# Reading an antibody interface, mutant by mutant

Target, a CRM domain-containing protein from a Gammaproteobacteria bacterium: MFKKNAQKKYLRKLGHKLKPVVFIGNSGLSESVLKELFSTINHHELIKIKIKASNRIIRDQIIDEICKKTATQLVTQIGGIALIYKKNPETPKIKLPK

Starting antibody Fv: VH: QVQLQQSDAELVKPGASVKISCKASGYAFTGFQMHWAKQKPEQGLEWIGYIQPSDGDTKYNEKFKGKATLTADKSSSTAYMQLNSLTSEDSAVYFCKREGFDHWGQGTTLTVSS VL: DIQMTQSPASLSVSVGETVTITCRASENINNLLAWYQQKQGKSPQLLVYAASNLEDGVPSRFSGSGSGTQYSLKINSLQSEDFGSYYCQHYNYYLTTFGGGTRLEIK

The site combines a target loop around S27 and L29 with two helical stretches, one carrying E31, L34 and F38, the other I62, E65, K68 and K69. Binder residues are labelled heavy or light and numbered sequentially along each chain.

All structures and binding changes here are computed predictions, unconfirmed by measurement. Each mutant is compared with the best so far, called the working design.

## 1. Does the heavy T30->N + heavy F101->E mutant lose affinity?

Result: Yes, a large loss is predicted, with no reliable pose.

Heavy T30 (CDR-H1) only grazes the target, while heavy F101 (CDR-H3) lies against target K68 and K69. Glutamate complements their charge but may poorly replace a ring against their hydrocarbon stems. Neither mutation is isolated.

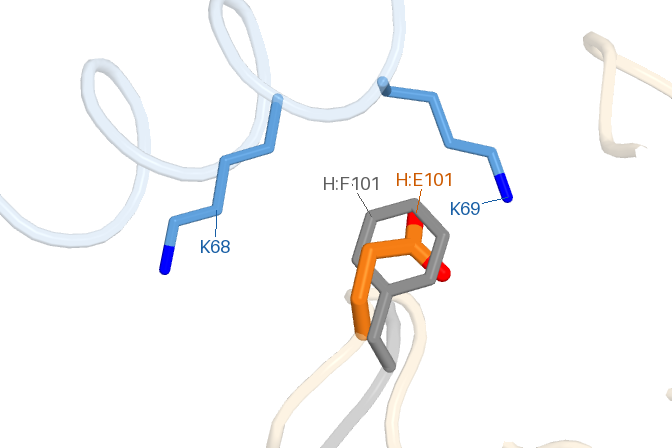
Heavy F101->E beside target K68 and K69, with the old side chain gray, the new one orange and target residues blue. The close-ups each come from a single predicted structure, whose polar contacts are dashed; the text goes by what most predictions agree on, which may be fewer bonds.

## 2. Does light Y93->F + light Y94->W weaken binding?

Result: Yes, the prediction is far weaker, and the pose uncertain.

In CDR-L3, light Y93 covers target L34, K35 and F38, and light Y94 meets target E31. Both positions stay aromatic, so lost hydroxyls or tryptophan's bulk may be responsible.

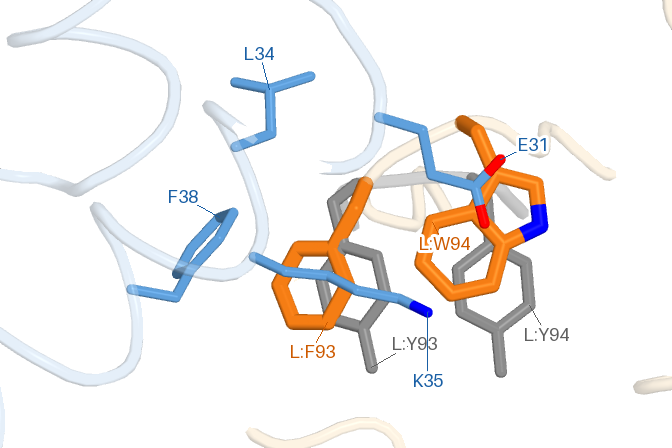
Light Y93->F + light Y94->W near target E31, L34, K35 and F38.

## 3. Could heavy K59->Q + light Y91->L boost binding?

Result: No, predicted binding drops sharply, without a dependable pose.

Glutamine cannot keep the salt bridge from heavy K59 (CDR-H2) to target E31, and leucine replaces the CDR-L3 ring resting on target K69. Either loss could matter.

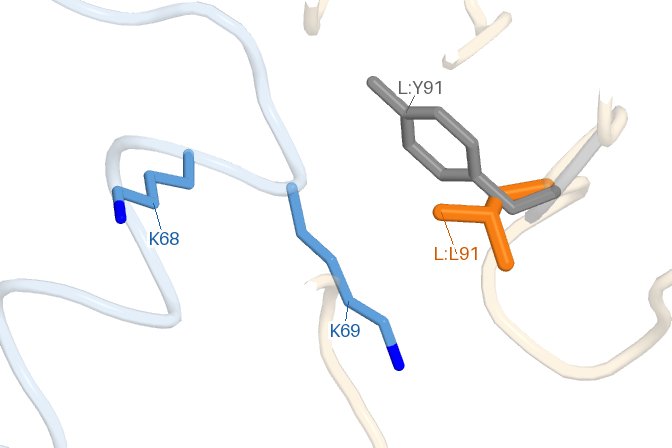
Light Y91->L, overlaid on the earlier pose, near target K68 and K69.

## 4. Does light N92->D at least match the working design?

Result: No, it is predicted to fall short.

Light N92 (CDR-L3) brushes target K69. Aspartate might be expected to pair with that lysine, yet makes no lasting contact. So small a contact change leaves the decline unexplained.

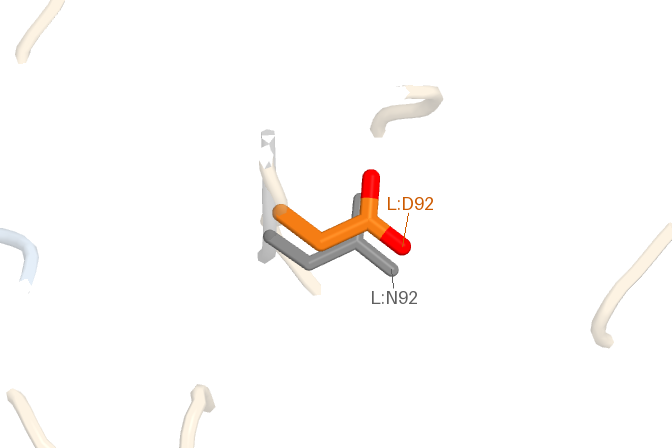
Light N92->D, with no target residue close enough to draw.

## 5. Suppose light L32->R + light Y49->E were introduced: what happens?

Result: Binding is predicted to weaken greatly, and no convincing pose emerges.

Light L32 (CDR-L1) leans on target F38, and framework light Y49 on target K68. Both packing residues become charged, which may be costly where the interface excludes water.

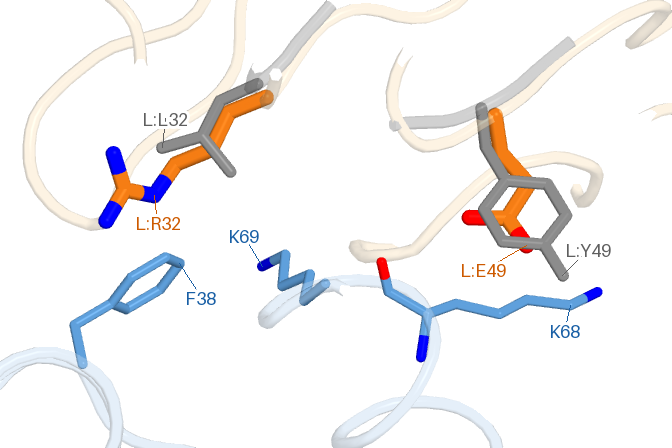
Light L32->R + light Y49->E, overlaid on the earlier pose, near target F38, K68 and K69.

## 6. Does the heavy Q33->H + light Y93->F mutant lose affinity?

Result: Yes, predicted affinity falls.

Light F93 retains tyrosine's contacts with target L34, K35 and F38. In CDR-H1, histidine trades glutamine's loose contacts for packing on target S30, which heavy Q52 relinquishes. These shifts do not clearly explain the loss.

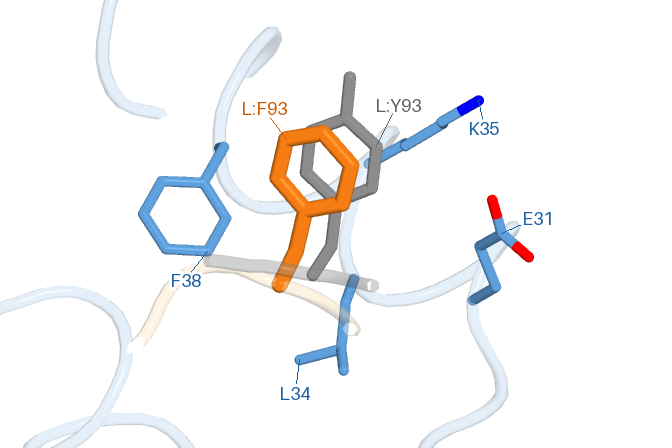
Light Y93->F against target L34, K35 and F38.

## 7. Does light N92->K + light Y93->A weaken binding?

Result: Yes, severely in the prediction, which finds no trustworthy pose.

Alanine removes the ring covering target L34 and F38, while lysine brings positive charge near target K69. Lost packing and repulsion are both plausible causes.

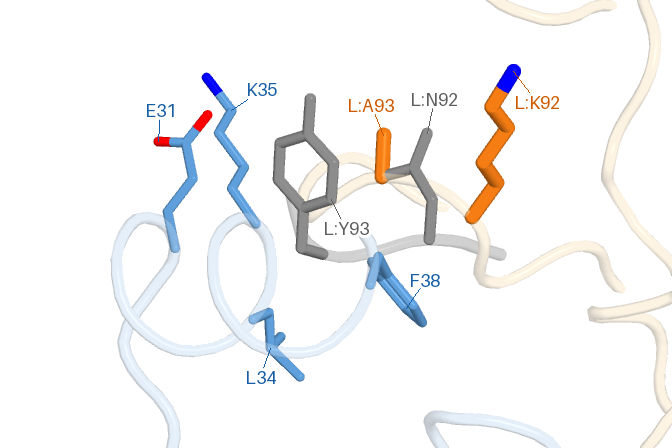
Light N92->K + light Y93->A near target L34, K35 and F38.

## 8. Could heavy T30->S + heavy G100->E boost binding?

Result: No, modelled binding is much poorer, and the pose unresolved.

Serine trims a peripheral residue near target N26 and S27. Heavy G100 (CDR-H3) hydrogen-bonds through its backbone to target E65, so glutamate here may repel that acid.

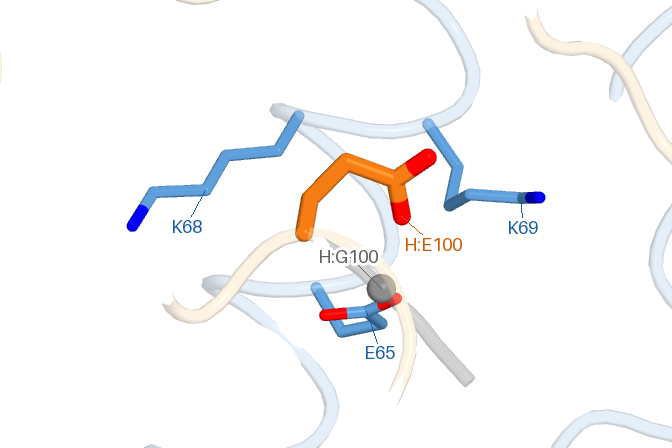
Heavy G100->E near target E65, K68 and K69.

## 9. Does light Y94->F at least match the working design?

Result: No, it falls far short in the prediction, with no reliable pose.

Only a hydroxyl is removed from the ring lying against target E31. That polar group seems important in this background, although the contacts show no hydrogen bond to explain why.

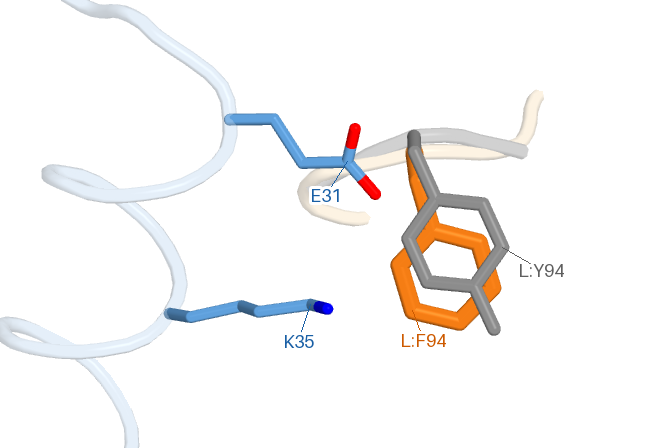
Light Y94->F near target E31 and K35.

## 10. Suppose heavy F32->L + light Y49->D were introduced: what happens?

Result: Predicted binding deteriorates sharply, leaving the pose in doubt.

Heavy F32 (CDR-H1) spans target L29, I62 and E65, and light Y49 supports target K68. The smaller replacements probably cover less surface, though their effects cannot be separated.

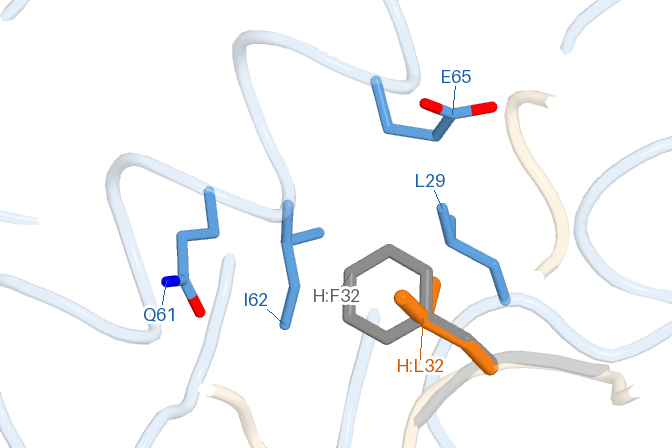
Heavy F32->L, overlaid on the earlier pose, near target L29, Q61, I62 and E65.

## 11. Does the heavy T30->I + light Y49->F mutant lose affinity?

Result: Yes, a loss is predicted.

Heavy I30 still skims target N26 and S27, and light F49 still meets target K68. Heavy Q52 moves its hydrogen bond from the backbone of target S27 to that of E31. No clear cause emerges.

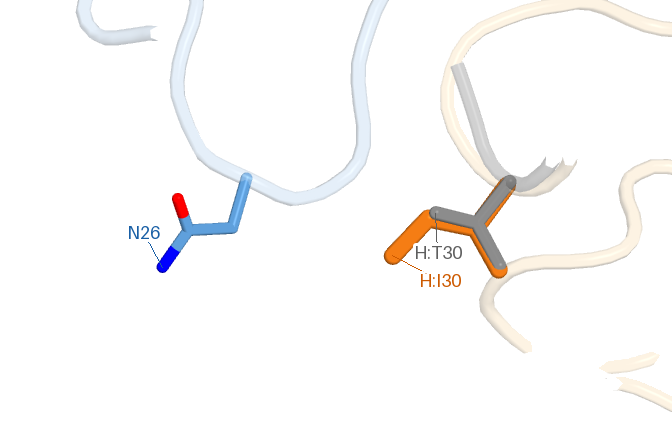
Heavy T30->I beside target N26.

## 12. Does heavy G31->F weaken binding?

Result: No, it is predicted to strengthen it, and the mutant becomes the working design.

This CDR-H1 position keeps its backbone hydrogen bond to target L29, while the new ring nestles against target G25, N26, G28, A53 and I62. The small glycines and alanine presumably leave room for it to bury surface. Heavy S54 also gains a hydrogen bond to the backbone of target S27.

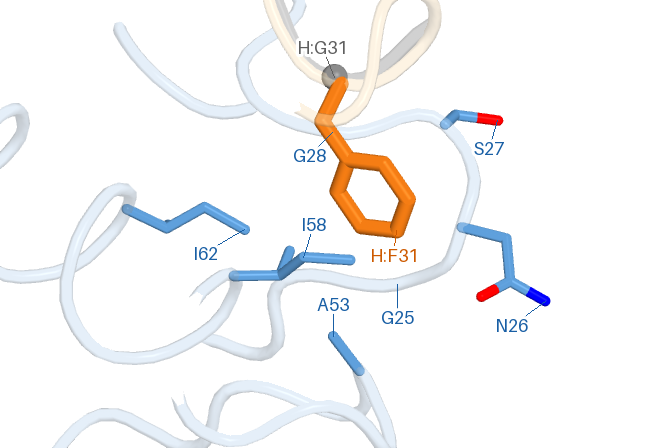
Heavy G31->F among target G25, N26, G28, A53 and I62.

## 13. Could heavy E99->D + light L32->Y boost binding?

Result: Yes, predicted binding improves, and both mutations are carried forward.

In CDR-H3, the shorter acid keeps its salt bridge to target K69 but leaves target L29. Light Y32 retains target F38, reaches T70 and hydrogen-bonds to K86, while light A50 loosens from target A71. Tyrosine suits this mixed nonpolar and polar patch, but the gain belongs to the pair.

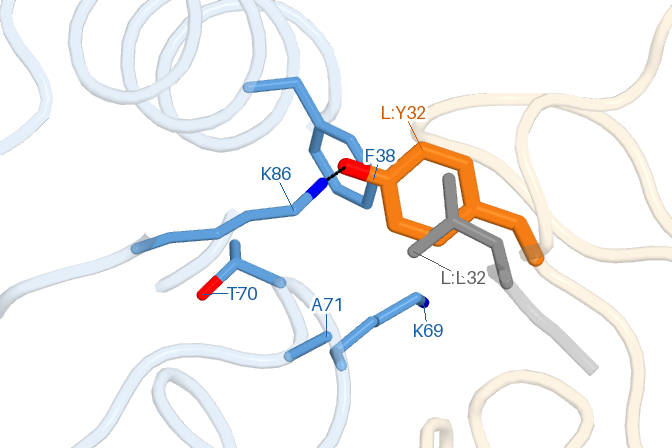
Light L32->Y near target F38, T70 and K86.

## 14. Does light A50->L + light N92->R at least match the working design?

Result: No, it is predicted to fall well short.

Leucine in CDR-L2 presses on target A71, whereas arginine finds no stable partner. Light Y94 gains target K35, but light Y91 loses target K69 and light Y93 loses target L34. The larger side chains may dislodge existing packing.

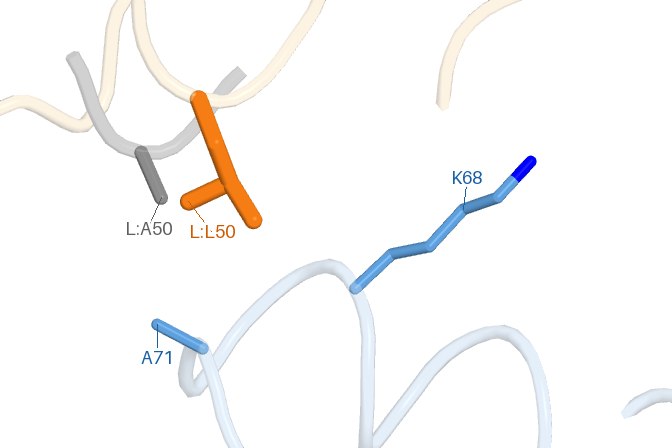
Light A50->L near target K68 and A71.

## 15. Suppose heavy G100->L + light Y94->F were introduced: what happens?

Result: Binding is predicted to improve, so both join the working design.

Heavy L100 hydrogen-bonds through its backbone to target E65 and lies against K69, where glycine offered no side chain. Light F94 adds target K35 to its E31 contact. Heavy D99 and F101 settle against target E65, although heavy R98 loses its salt bridge there and heavy Y50 its hydrogen bond to target E31.

Light Y94->F alone fared badly in mutant 9. Heavy L100 may compensate, or the intervening mutations may have changed what this position tolerates.

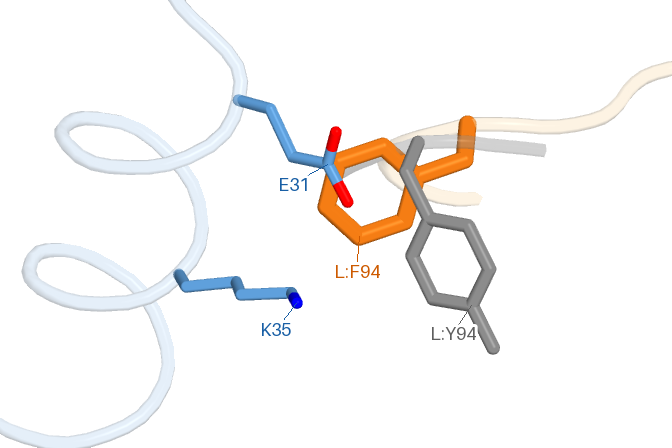
Light Y94->F against target E31 and K35.

## 16. Does the heavy Q33->Y + heavy D57->E mutant lose affinity?

Result: Yes, computed affinity declines.

Tyrosine fits against target L29, S30 and L34 and hydrogen-bonds to the backbone of E31. However, heavy E57 (CDR-H2) keeps a negative charge near target E31, and heavy K59 loses its salt bridge to that residue. This loss may outweigh the added packing.

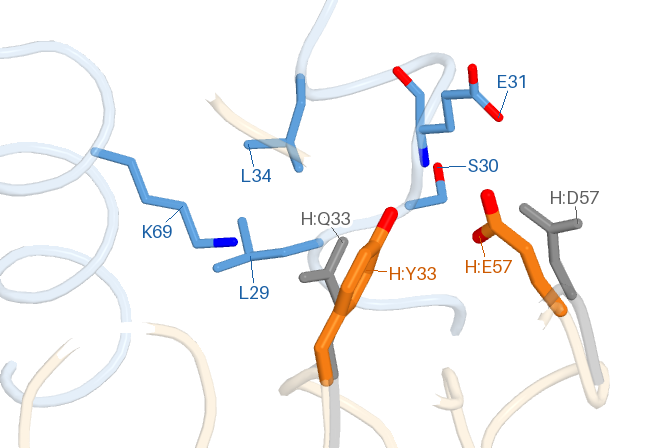
Heavy Q33->Y + heavy D57->E near target L29, S30, E31 and L34.

## 17. Does heavy R98->N weaken binding?

Result: Yes, weaker binding is predicted.

Heavy R98 (CDR-H3) only grazes target Q61, and asparagine makes no lasting contact. Some neighbouring contacts form, but heavy F31 loses target I24 and G25, and heavy L100 loses target K69. Arginine may help position these loops.

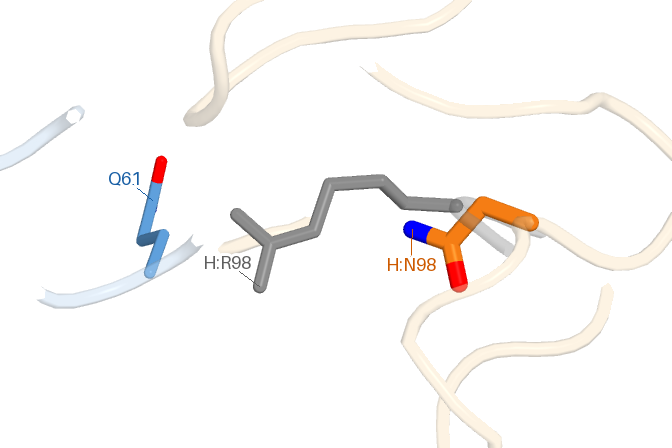
Heavy R98->N near target Q61.

## The best design

Mutant 15 is best overall, with a confidently modelled interface and far better predicted binding than the start. It carries heavy G31->F + heavy E99->D + heavy G100->L + light L32->Y + light Y94->F.

Final sequence: VH: QVQLQQSDAELVKPGASVKISCKASGYAFTFFQMHWAKQKPEQGLEWIGYIQPSDGDTKYNEKFKGKATLTADKSSSTAYMQLNSLTSEDSAVYFCKRDLFDHWGQGTTLTVSS VL: DIQMTQSPASLSVSVGETVTITCRASENINNYLAWYQQKQGKSPQLLVYAASNLEDGVPSRFSGSGSGTQYSLKINSLQSEDFGSYYCQHYNYFLTTFGGGTRLEIK

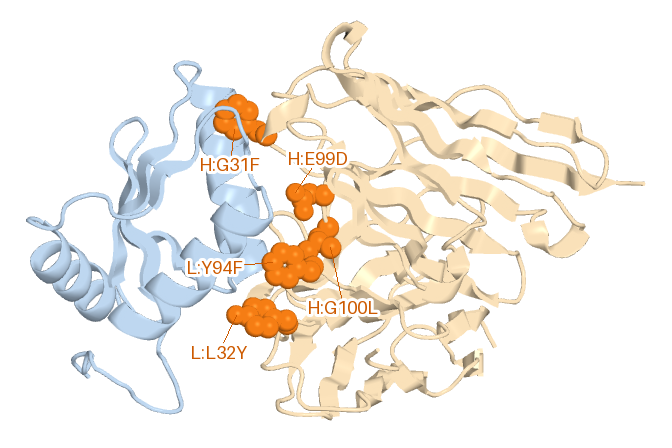
The final complex, with the target pale blue, the binder pale orange and side chains differing from the start as orange spheres.

## What this target wants

The predictions favor broad aromatic packing: heavy F31 between the target's G25 loop and I62, heavy F32 on target I62 and E65, and light Y32 and Y93 on target F38, with light Y32 also hydrogen-bonding to target K86.

Around target K68 and K69, they favor packing from heavy L100, heavy F101, light Y49 and light Y91, alongside salt bridges from heavy D99 and light E55. Target E31 pairs with heavy K59. Phenylalanine at light 94 is favored only in the final combination.

They argue for keeping heavy R98, heavy Q33 and light N92 despite their sparse contacts, and against shrinking interface rings or replacing packing residues with charges. Much of this evidence comes from paired mutations, so single-position preferences remain tentative.